Antibody Fv design against an XRE family transcriptional regulator

The starting design is an antibody Fv modelled against a largely helical surface of an XRE family transcriptional regulator from Alphaproteobacteria, with VH supplying most of the interface. All structures and binding effects described here are computed estimates that still await experimental testing.

Target sequence: MDLRRTFAANVVKLRAERGISQEELAHLAEINRSYLSDLETGKTYVGLEIMGKIADVLGVEGADLLKKIKPSPKRK

Starting design: VH: QVQLVQSGAEVKKPGASVKVSCKASGYTFTSYDMHWVRQAPGQGLEWMGRIIIKPGATKYAPRLQDRVTMTRDTSTSTVYMELSSLRSEDTAVYYCARTSSGSMGYWGQGTTVTVSS VL: DVVMTQSPLSLPVTLGQPASISCKSSQSLLDDDGYTKLNWFQQRPGQSPRRLIYWESNRASGVPDRFSGSGSGTDFTLKISRVEAEDVGVYYCMQNIDSPHTFGQGTRLEIK

Structure prediction before any mutation:
């Protein structure tokens, strides 16, 4: 299991479920938007502190962001 | 099961304020966000705004932003919507609605607010 | 603001026949993540709105499969394959791609 890809997919899925944008999540988690973009595209690794901030805003445990995700509902 | 129970009907005079509550149960309150939508008699639906429960960030419809305030109390799992400087055209049913799958998936029963002189 | 235009505004239908409601948006509802931010709501007489469809074509839990949503870009359709008496009410499309979120004017479905 590629934890970087799992984390990225979970973040995108969970913020979409809440209806918030990447910009809004970055603002609420107090992180740089371009850094969040790199996290969501799998271009960089996440540290434990930032993972905790993102999990907190998304209302989940940090560990939940590393669990295998279920398929999303159909897009388009 | 998700429940949203709103406060009772209100009758107000023009220029007054009203504060409607929406008590949530059956889910983790801080994991979802709350919208408010109103409906004037015989009319369609108007989105008023939403509050992101954690940390409490709000976004309001521009038509209402200088008169509406949304807050929440996480200790009681309750969201509040306050509308000030009431006018007769604010007469409506006010709904709270929780997010699910990107939009308003669960709705309260509605609170009738009547503004009459 | 994104303008949502529904047609028809009044829709008399014979029981058991199909119904189709159109909704057009003034801009694309496709977001950067590939979700089309178009929703359909039903409001039965005297009741709160109930979501039928989210993300253009996804049926909400508990919604009968006779309801379906489709669309492309800015043109969207809600279809009811066989209208039942309980389907009487007003149907709204709504966009949540942009703030403020906006609804169509509503389509009143009646049994003739």
């Amino acid at each position: 299991m590629d934890l970087r890809r799992t984390f990225a997919a979970n973040v995108v899925k969970l913020r979409a479920e809440r209806g918030i944008s990447q910009e809004e999540l970055a603002h609420l988690a107090e992180i740089n938007r371009s850094y969040l973009s790199d996290l969501e595209t799998g271009k960089t690794y996440v540290g434990l502190e930032i993972m905790g901030k993102i999990a907190d805003v998304l209302g989940v445990e940090g560990a939940d962001l590393l669990k295998k995700i279920k398929p999303s509902p159909k897009r388009k | 099961q998700v429940q949203l129970v709103q406060s009772g009907a209100e009758v107000k005079k023009p220029g007054a304020s009203v504060k409607v509550s929406c008590k949530a149960s059956g889910y983790t309150f801080t994991s979802y966000d709350m919208h408010w939508v109103r409906q004037a008699p015989g009319q369609g639906l108007e989105w008023m705004g939403r509050i992101i429960i954690k940390p409490g960030a709000t976004k309001y419809a521009p038509r209402l932003q200088d008169r509406v305030t949304m807050t929440r109390d996480t200790s009681t799992s309750t969201v509040y919507m306050e509308l000030s400087s009431l006018r007769s055209e604010d007469t409506a049913v006010y709904y709270c609605a929780r997010t699910s799958s990107g939009s308003m998936g669960y709705w309260g029963q509605g609170t009738t607010v009547t503004v009459s002189s | 603001d994104v303008v949502m235009t529904q047609s028809p505004l009044s829709l008399p239908v014979t029981l058991g026949q199909p119904a189709s409601i159109s909704c057009k948006s003034s801009q694309s509802l496709l977001d950067d993540d590939g979700y089309t931010k178009l929703n359909w709501f039903q409001q039965r007489p005297g009741q709160s709105p109930r979501r039928l469809i989210y993300w253009e074509s996804n049926r909400a839990s508990g919604v009968p499969d006779r309801f379906s949503g489709s669309g492309s870009g800015t043109d969207f359709t809600l279809k009811i394959s066989r209208v039942e008496a309980e389907d009487v009410g007003v149907y709204y499309c709504m966009q949540n791609i942009d703030s403020p979120h906006t609804f169509g004017q509503g389509t009143r479905l009646e049994i003739k």

Numbering is sequential along each chain and follows no antibody scheme. In CDR-H1, VH D33 forms a salt bridge with target R18, and VH S31 hydrogen-bonds to the backbone of target G59. In CDR-H2, VH I52 and P55 rest against target L28, VH R50 and K59 pair with target E24, and VH K54 pairs with target D56. In CDR-H3, VH S101 and G102 hydrogen-bond to target E17. VL D33 pairs with target R15, while VL Y35, Y54 and W55 together cover target A16, P73 and R75. Each step is made on the baseline, the best design so far.

Step 1 combines VH R50->H and VH K54->V in CDR-H2, where the original residues form salt bridges with target E24 and D56, respectively. Engineered into the baseline, the pair is predicted to loosen binding greatly, and it is dropped. The variant has no reliable placement on the target. Removing positive charges that face acidic residues is a plausible cause, though the two effects cannot be separated.

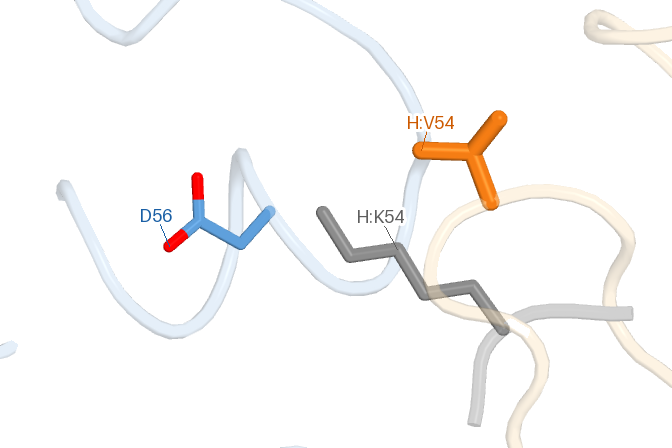
VH K54->V is shown beside target D56, with the old side chain gray, the new one orange and the target residue blue. Dashes in these pictures mark polar contacts in a single prediction; some don't hold up in repeat predictions, and the text doesn't count them.

Step 2 makes VH K59->R in CDR-H2 and VL G34->D in CDR-L1. The lysine pairs with target E24, and the glycine only grazes target R75 and K76. According to the structural model, these replacements decrease binding, so the baseline stands. The resulting complex is too uncertain to show why. Arginine keeps the charge but changes its geometry, and aspartate restricts a backbone that glycine leaves flexible, so either could contribute.

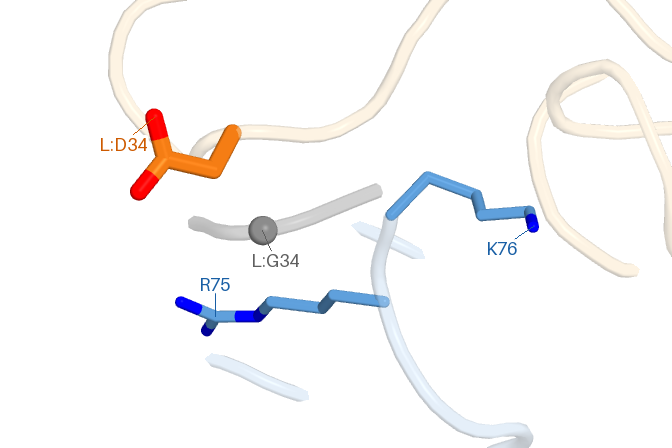
VL G34->D is shown with target R75 and K76.

Step 3 is VH T30->Q in CDR-H1, where the threonine brushes target R18 and G59. In this variant, the predicted bond with the target is about as strong as in the baseline, and the threonine stays. Glutamine makes the same faint contacts, which suggests that this peripheral position gains little from a longer polar side chain.

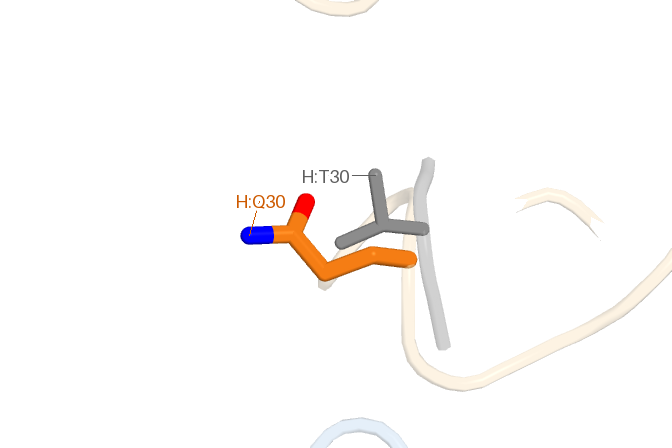
VH T30->Q is shown with no target residue close enough to be drawn.

Step 4 is VH S101->H in CDR-H3, where the serine hydrogen-bonds to target E17 through both backbone and side chain. The computed binding call is an improvement, and the variant becomes the baseline. Histidine keeps those hydrogen bonds and also lies against target E17. Its ring probably helps by adding contact surface while remaining polar enough to partner a glutamate.

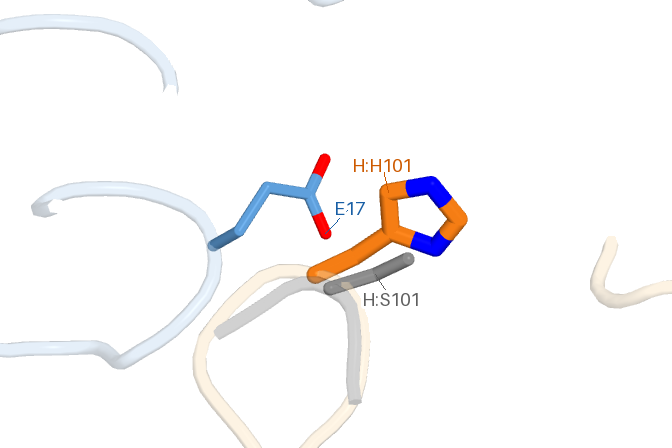
VH S101->H is shown with target E17.

Step 5 pairs VH I52->Y with VH I53->Q in CDR-H2. In the current baseline, VH I52 sits against target I20 and L28, while VH I53 scarcely reaches target R18. The model suggests that the pair has little effect on recognition of the target, and neither replacement is kept. Tyrosine retains the hydrophobic contacts and adds packing and a hydrogen bond with target E24, while glutamine skims target R18, D56, V57 and G59. Meanwhile, VH R50 trades its salt bridge for hydrogen bonds to the backbone of target R18 and G19, and VH K54 lets go of target D56. The gains and losses appear to cancel.

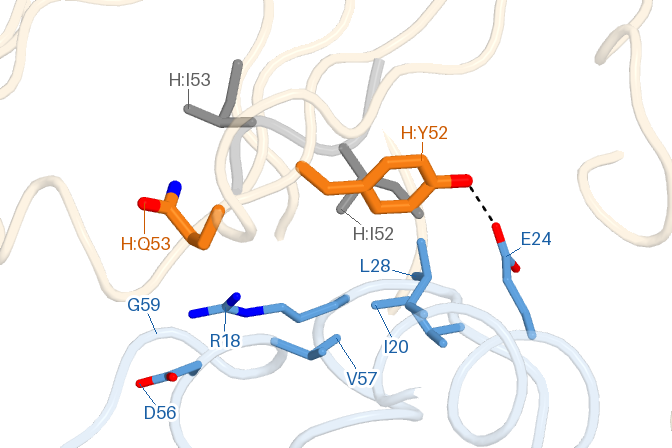
VH I52->Y and VH I53->Q are shown with target R18, I20, E24, L28, D56, V57 and G59.

Step 6 introduces VH R50->Y and VL D33->Y. The arginine pairs with target E24, and the aspartate pairs with target R15 while lying near the like charge of target E40. Assessed computationally, this binder falls far below the baseline and is set aside. No dependable binding arrangement emerges. Both replacements swap a charged partner for a bulky neutral ring, so lost attraction, crowding or both may be responsible.

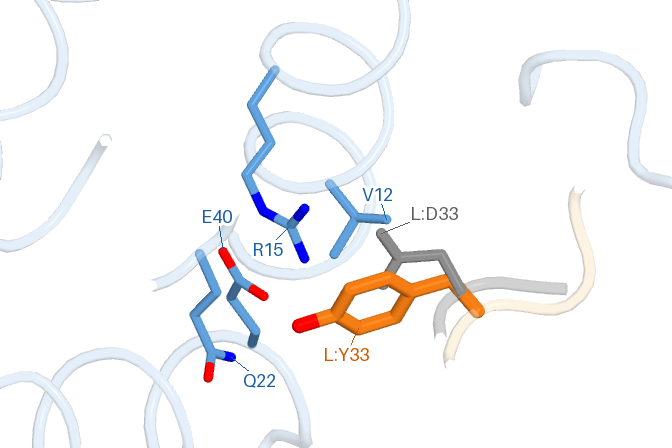
VL D33->Y is shown with target V12, R15, Q22 and E40, with the variant laid onto the earlier design's pose.

Step 7 makes VH P55->W in CDR-H2 and VL T36->E in CDR-L1. The proline rests on target L28, and the threonine has no lasting contact with the target. Built into the baseline, these replacements are expected to loosen binding sharply, and they are not carried forward. The model cannot place the variant with confidence. Tryptophan may be too large for the proline's site, but the added charge on VL could matter too.

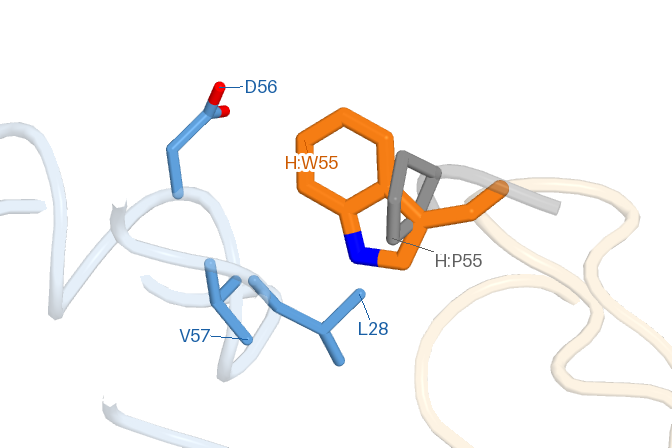
VH P55->W is shown with target L28, D56 and V57.

Step 8 is VL T36->A alone, replacing the same threonine, which makes no steady contact with the target. In the structural model, the replacement decreases binding, so the threonine remains. Alanine lightly touches target K76, which also gains packing and a salt bridge with VL E56 and a hydrogen bond with the backbone of VL G71. These added contacts do not explain the decline.

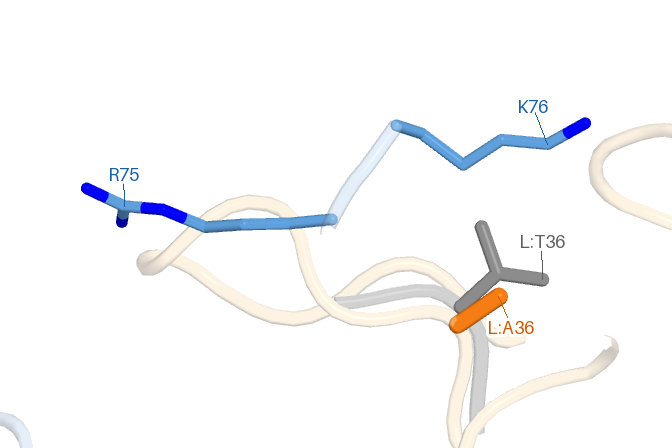
VL T36->A is shown with target R75 and K76.

Step 9 is VL D33->E, lengthening the CDR-L1 acid that pairs with target R15 and sits near target E40. In this variant, the modelled bond with the target is weaker than in the baseline, and aspartate is retained. Glutamate keeps the salt bridge, leans on target R15 and makes a backbone hydrogen bond to target R75, but it is still close to target E40. The contacts give no clear cause, although a longer side chain may be harder to accommodate here.

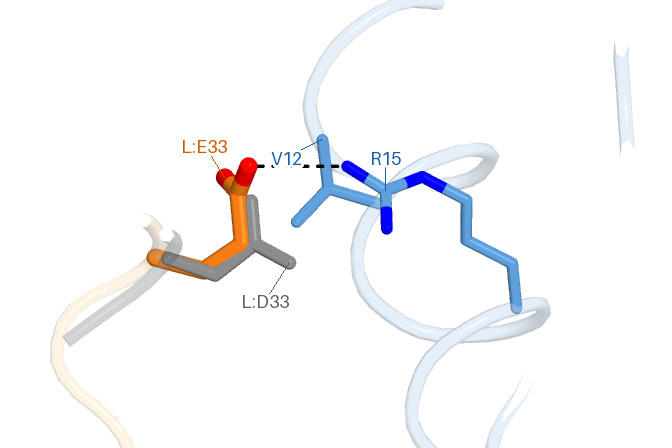
VL D33->E is shown with target V12 and R15.

Step 10 combines VH P55->I in CDR-H2 with VL Y35->H in CDR-L1. The proline contacts target L28, and the tyrosine covers target A16. The predicted binding call is a large improvement, and both replacements enter the baseline. The Fv shifts, with isoleucine settling against target D56 and V57 and histidine only just reaching target A16. VH K54 gains packing with target G59 and a hydrogen bond to the backbone of target V60, and the VH S31 backbone bonds to target R18. VH K59 loses its salt bridge to target E24, and VL D33 parts from both target R15 and E40. A branched hydrophobic side chain may seat CDR-H2 better, but the smaller VL ring could also be what permits the shift.

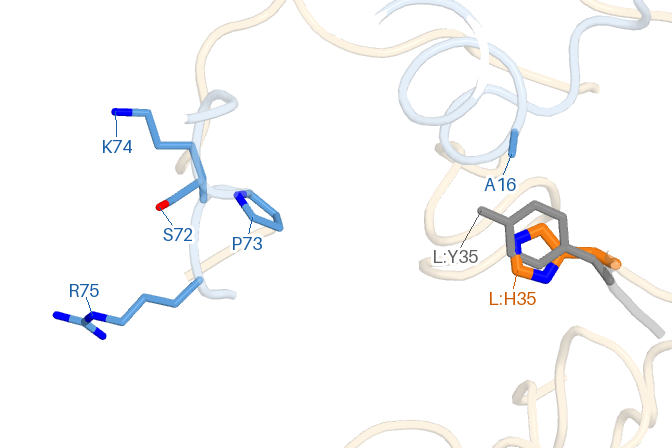
VL Y35->H is shown with target A16, S72, P73, K74 and R75.

Step 11 makes VH D33->A and VH I55->H. The aspartate forms a salt bridge with target R18, and the isoleucine lies against target D56 and V57. The model suggests that the pair severely hinders recognition, and the baseline is unchanged. There is no trustworthy complex to inspect. Alanine may offer target R18 too little contact, or a polar ring may suit the surface at target V57 less well than isoleucine does.

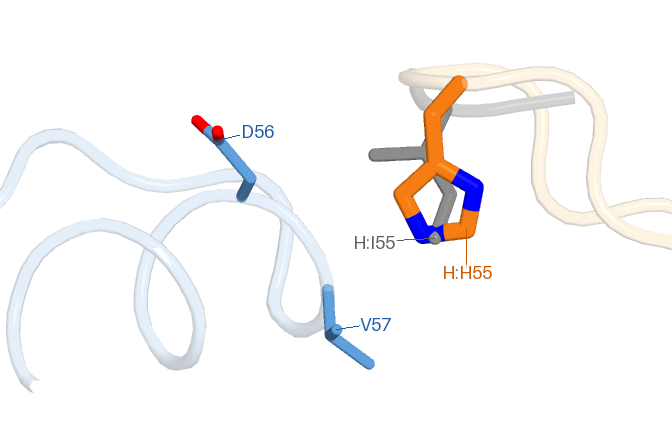
VH I55->H is shown with target D56 and V57, with the variant laid onto the earlier design's pose.

Step 12 introduces VH T28->Y in CDR-H1 and VL D33->Y. The threonine has no consistent target contact, and the aspartate now rests against target A16. On computed assessment, the binder greatly underperforms the baseline and is discarded. Its position on the target is unresolved. VL D33->Y is shared with step 6, which hints that bulk is unwelcome there, though both steps include a second replacement.

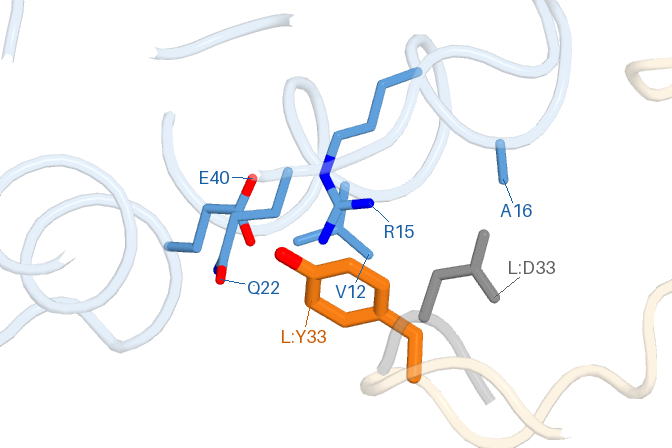
VL D33->Y is shown with target V12, R15, A16, Q22 and E40, with the variant laid onto the earlier design's pose.

Step 13 pairs VH D33->P with VL H35->I. The aspartate is the salt-bridge partner of target R18, and the histidine grazes target A16. Engineered into the baseline, the pair is predicted to tighten binding greatly, and both replacements are carried forward. Proline presses against target R18, as VH Y32 now does, while the new isoleucine still only grazes target A16. VH I52 gains contact with target V57, and VH K59 regains target E24. VL D32 loses a salt bridge with target R15, and VL D33 comes away from target A16. Arginine offers a broad surface as well as a charge, so packing around target R18 may more than repay the lost salt bridge. Neither replacement is tested alone, however.

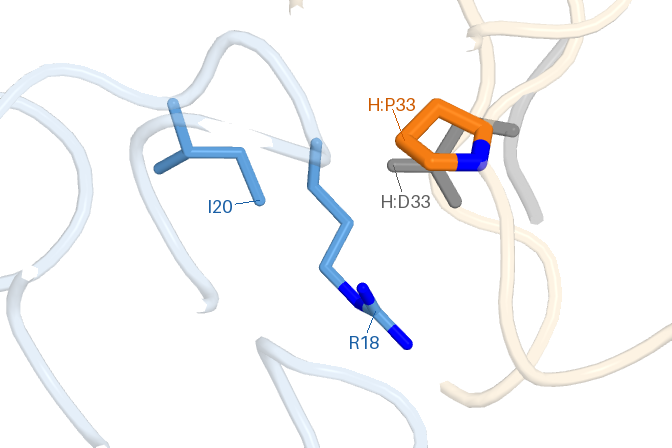
VH D33->P is shown with target R18 and I20.

Step 14 makes VH K54->R and VH H101->K. The lysine lies against target D56 and G59, pairs with target D56 and E61, and hydrogen-bonds to the backbone of target V60. The histidine shares a backbone hydrogen bond with target E17. According to the structural model, the replacements decrease binding steeply, and neither is kept. The Fv adopts a different pose, in which the arginine contacts target I20 and pairs with target E24 while the new lysine has no stable partner. Charge alone may be insufficient at VH 54, or the change in CDR-H3 may dislodge the binder.

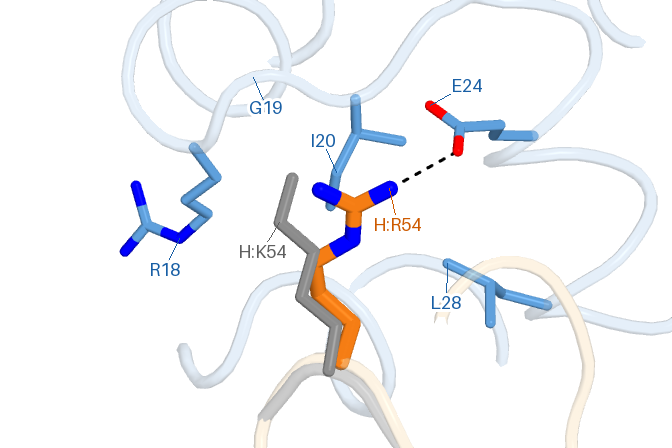
VH K54->R is shown with target R18, G19, I20, E24 and L28, with the old binder laid onto the new pose.

Step 15 combines VH P33->Q and VH G102->T. The proline sits against target R18, and the glycine bonds backbone to backbone with target E17. In this variant, the bond with the target is computed to be far weaker, so the baseline holds. The pose changes, leaving glutamine against target L28 and hydrogen-bonded to its backbone, and threonine without steady contact. Lost packing around target R18 could be the cause, as could a branched residue distorting CDR-H3.

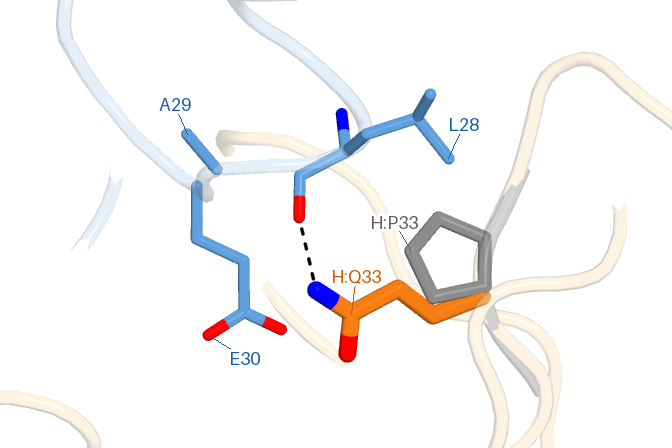
VH P33->Q is shown with target L28, A29 and E30, with the old binder laid onto the new pose.

The best design overall comes from step 13 and differs from the start by VH D33->P, VH P55->I, VH S101->H and VL Y35->I. It is predicted to bind far better than the starting design, and its interface is modelled with confidence.

Final design: VH: QVQLVQSGAEVKKPGASVKVSCKASGYTFTSYPMHWVRQAPGQGLEWMGRIIIKIGATKYAPRLQDRVTMTRDTSTSTVYMELSSLRSEDTAVYYCARTSHGSMGYWGQGTTVTVSS VL: DVVMTQSPLSLPVTLGQPASISCKSSQSLLDDDGITKLNWFQQRPGQSPRRLIYWESNRASGVPDRFSGSGSGTDFTLKISRVEAEDVGVYYCMQNIDSPHTFGQGTRLEIK

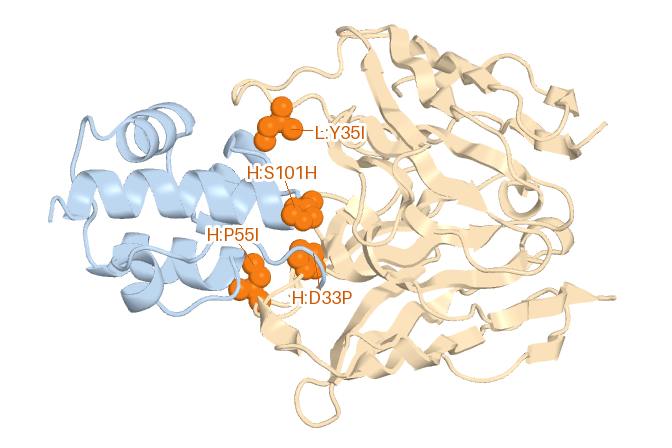
The final complex is shown with the target pale blue, the binder pale orange and the side chains that differ from the start as orange spheres.

The predictions favor an interface led by VH. Target R18 is packed by VH Y32, P33 and T99 and does not need an acid at VH 33. Target E17 takes backbone hydrogen bonds from VH H101 and G102, and that histidine is the only replacement with a predicted benefit shown in isolation. The hydrophobic patch of target I20, L28 and V57 suits the aliphatic VH I52, I55 and A57. Around it, the models favor positive charges, with VH R50 and K59 facing target E24 and VH K54 facing target D56 and E61. On VL, W55 covers target A16, while the short acids D32 and D33 pair in the final model with target R33 and R15, respectively.

The predictions argue against lengthening VL D33 or trimming VL T36 to alanine. With less certainty, because the evidence comes from paired replacements, they also disfavor altering the basic residues of CDR-H2, placing aromatic rings at VH 55 or VL 33, using alanine or glutamine at VH 33, and putting lysine at VH 101 or threonine at VH 102. On this target, neither conserving a charge nor adding contacts is enough to ensure better predicted binding.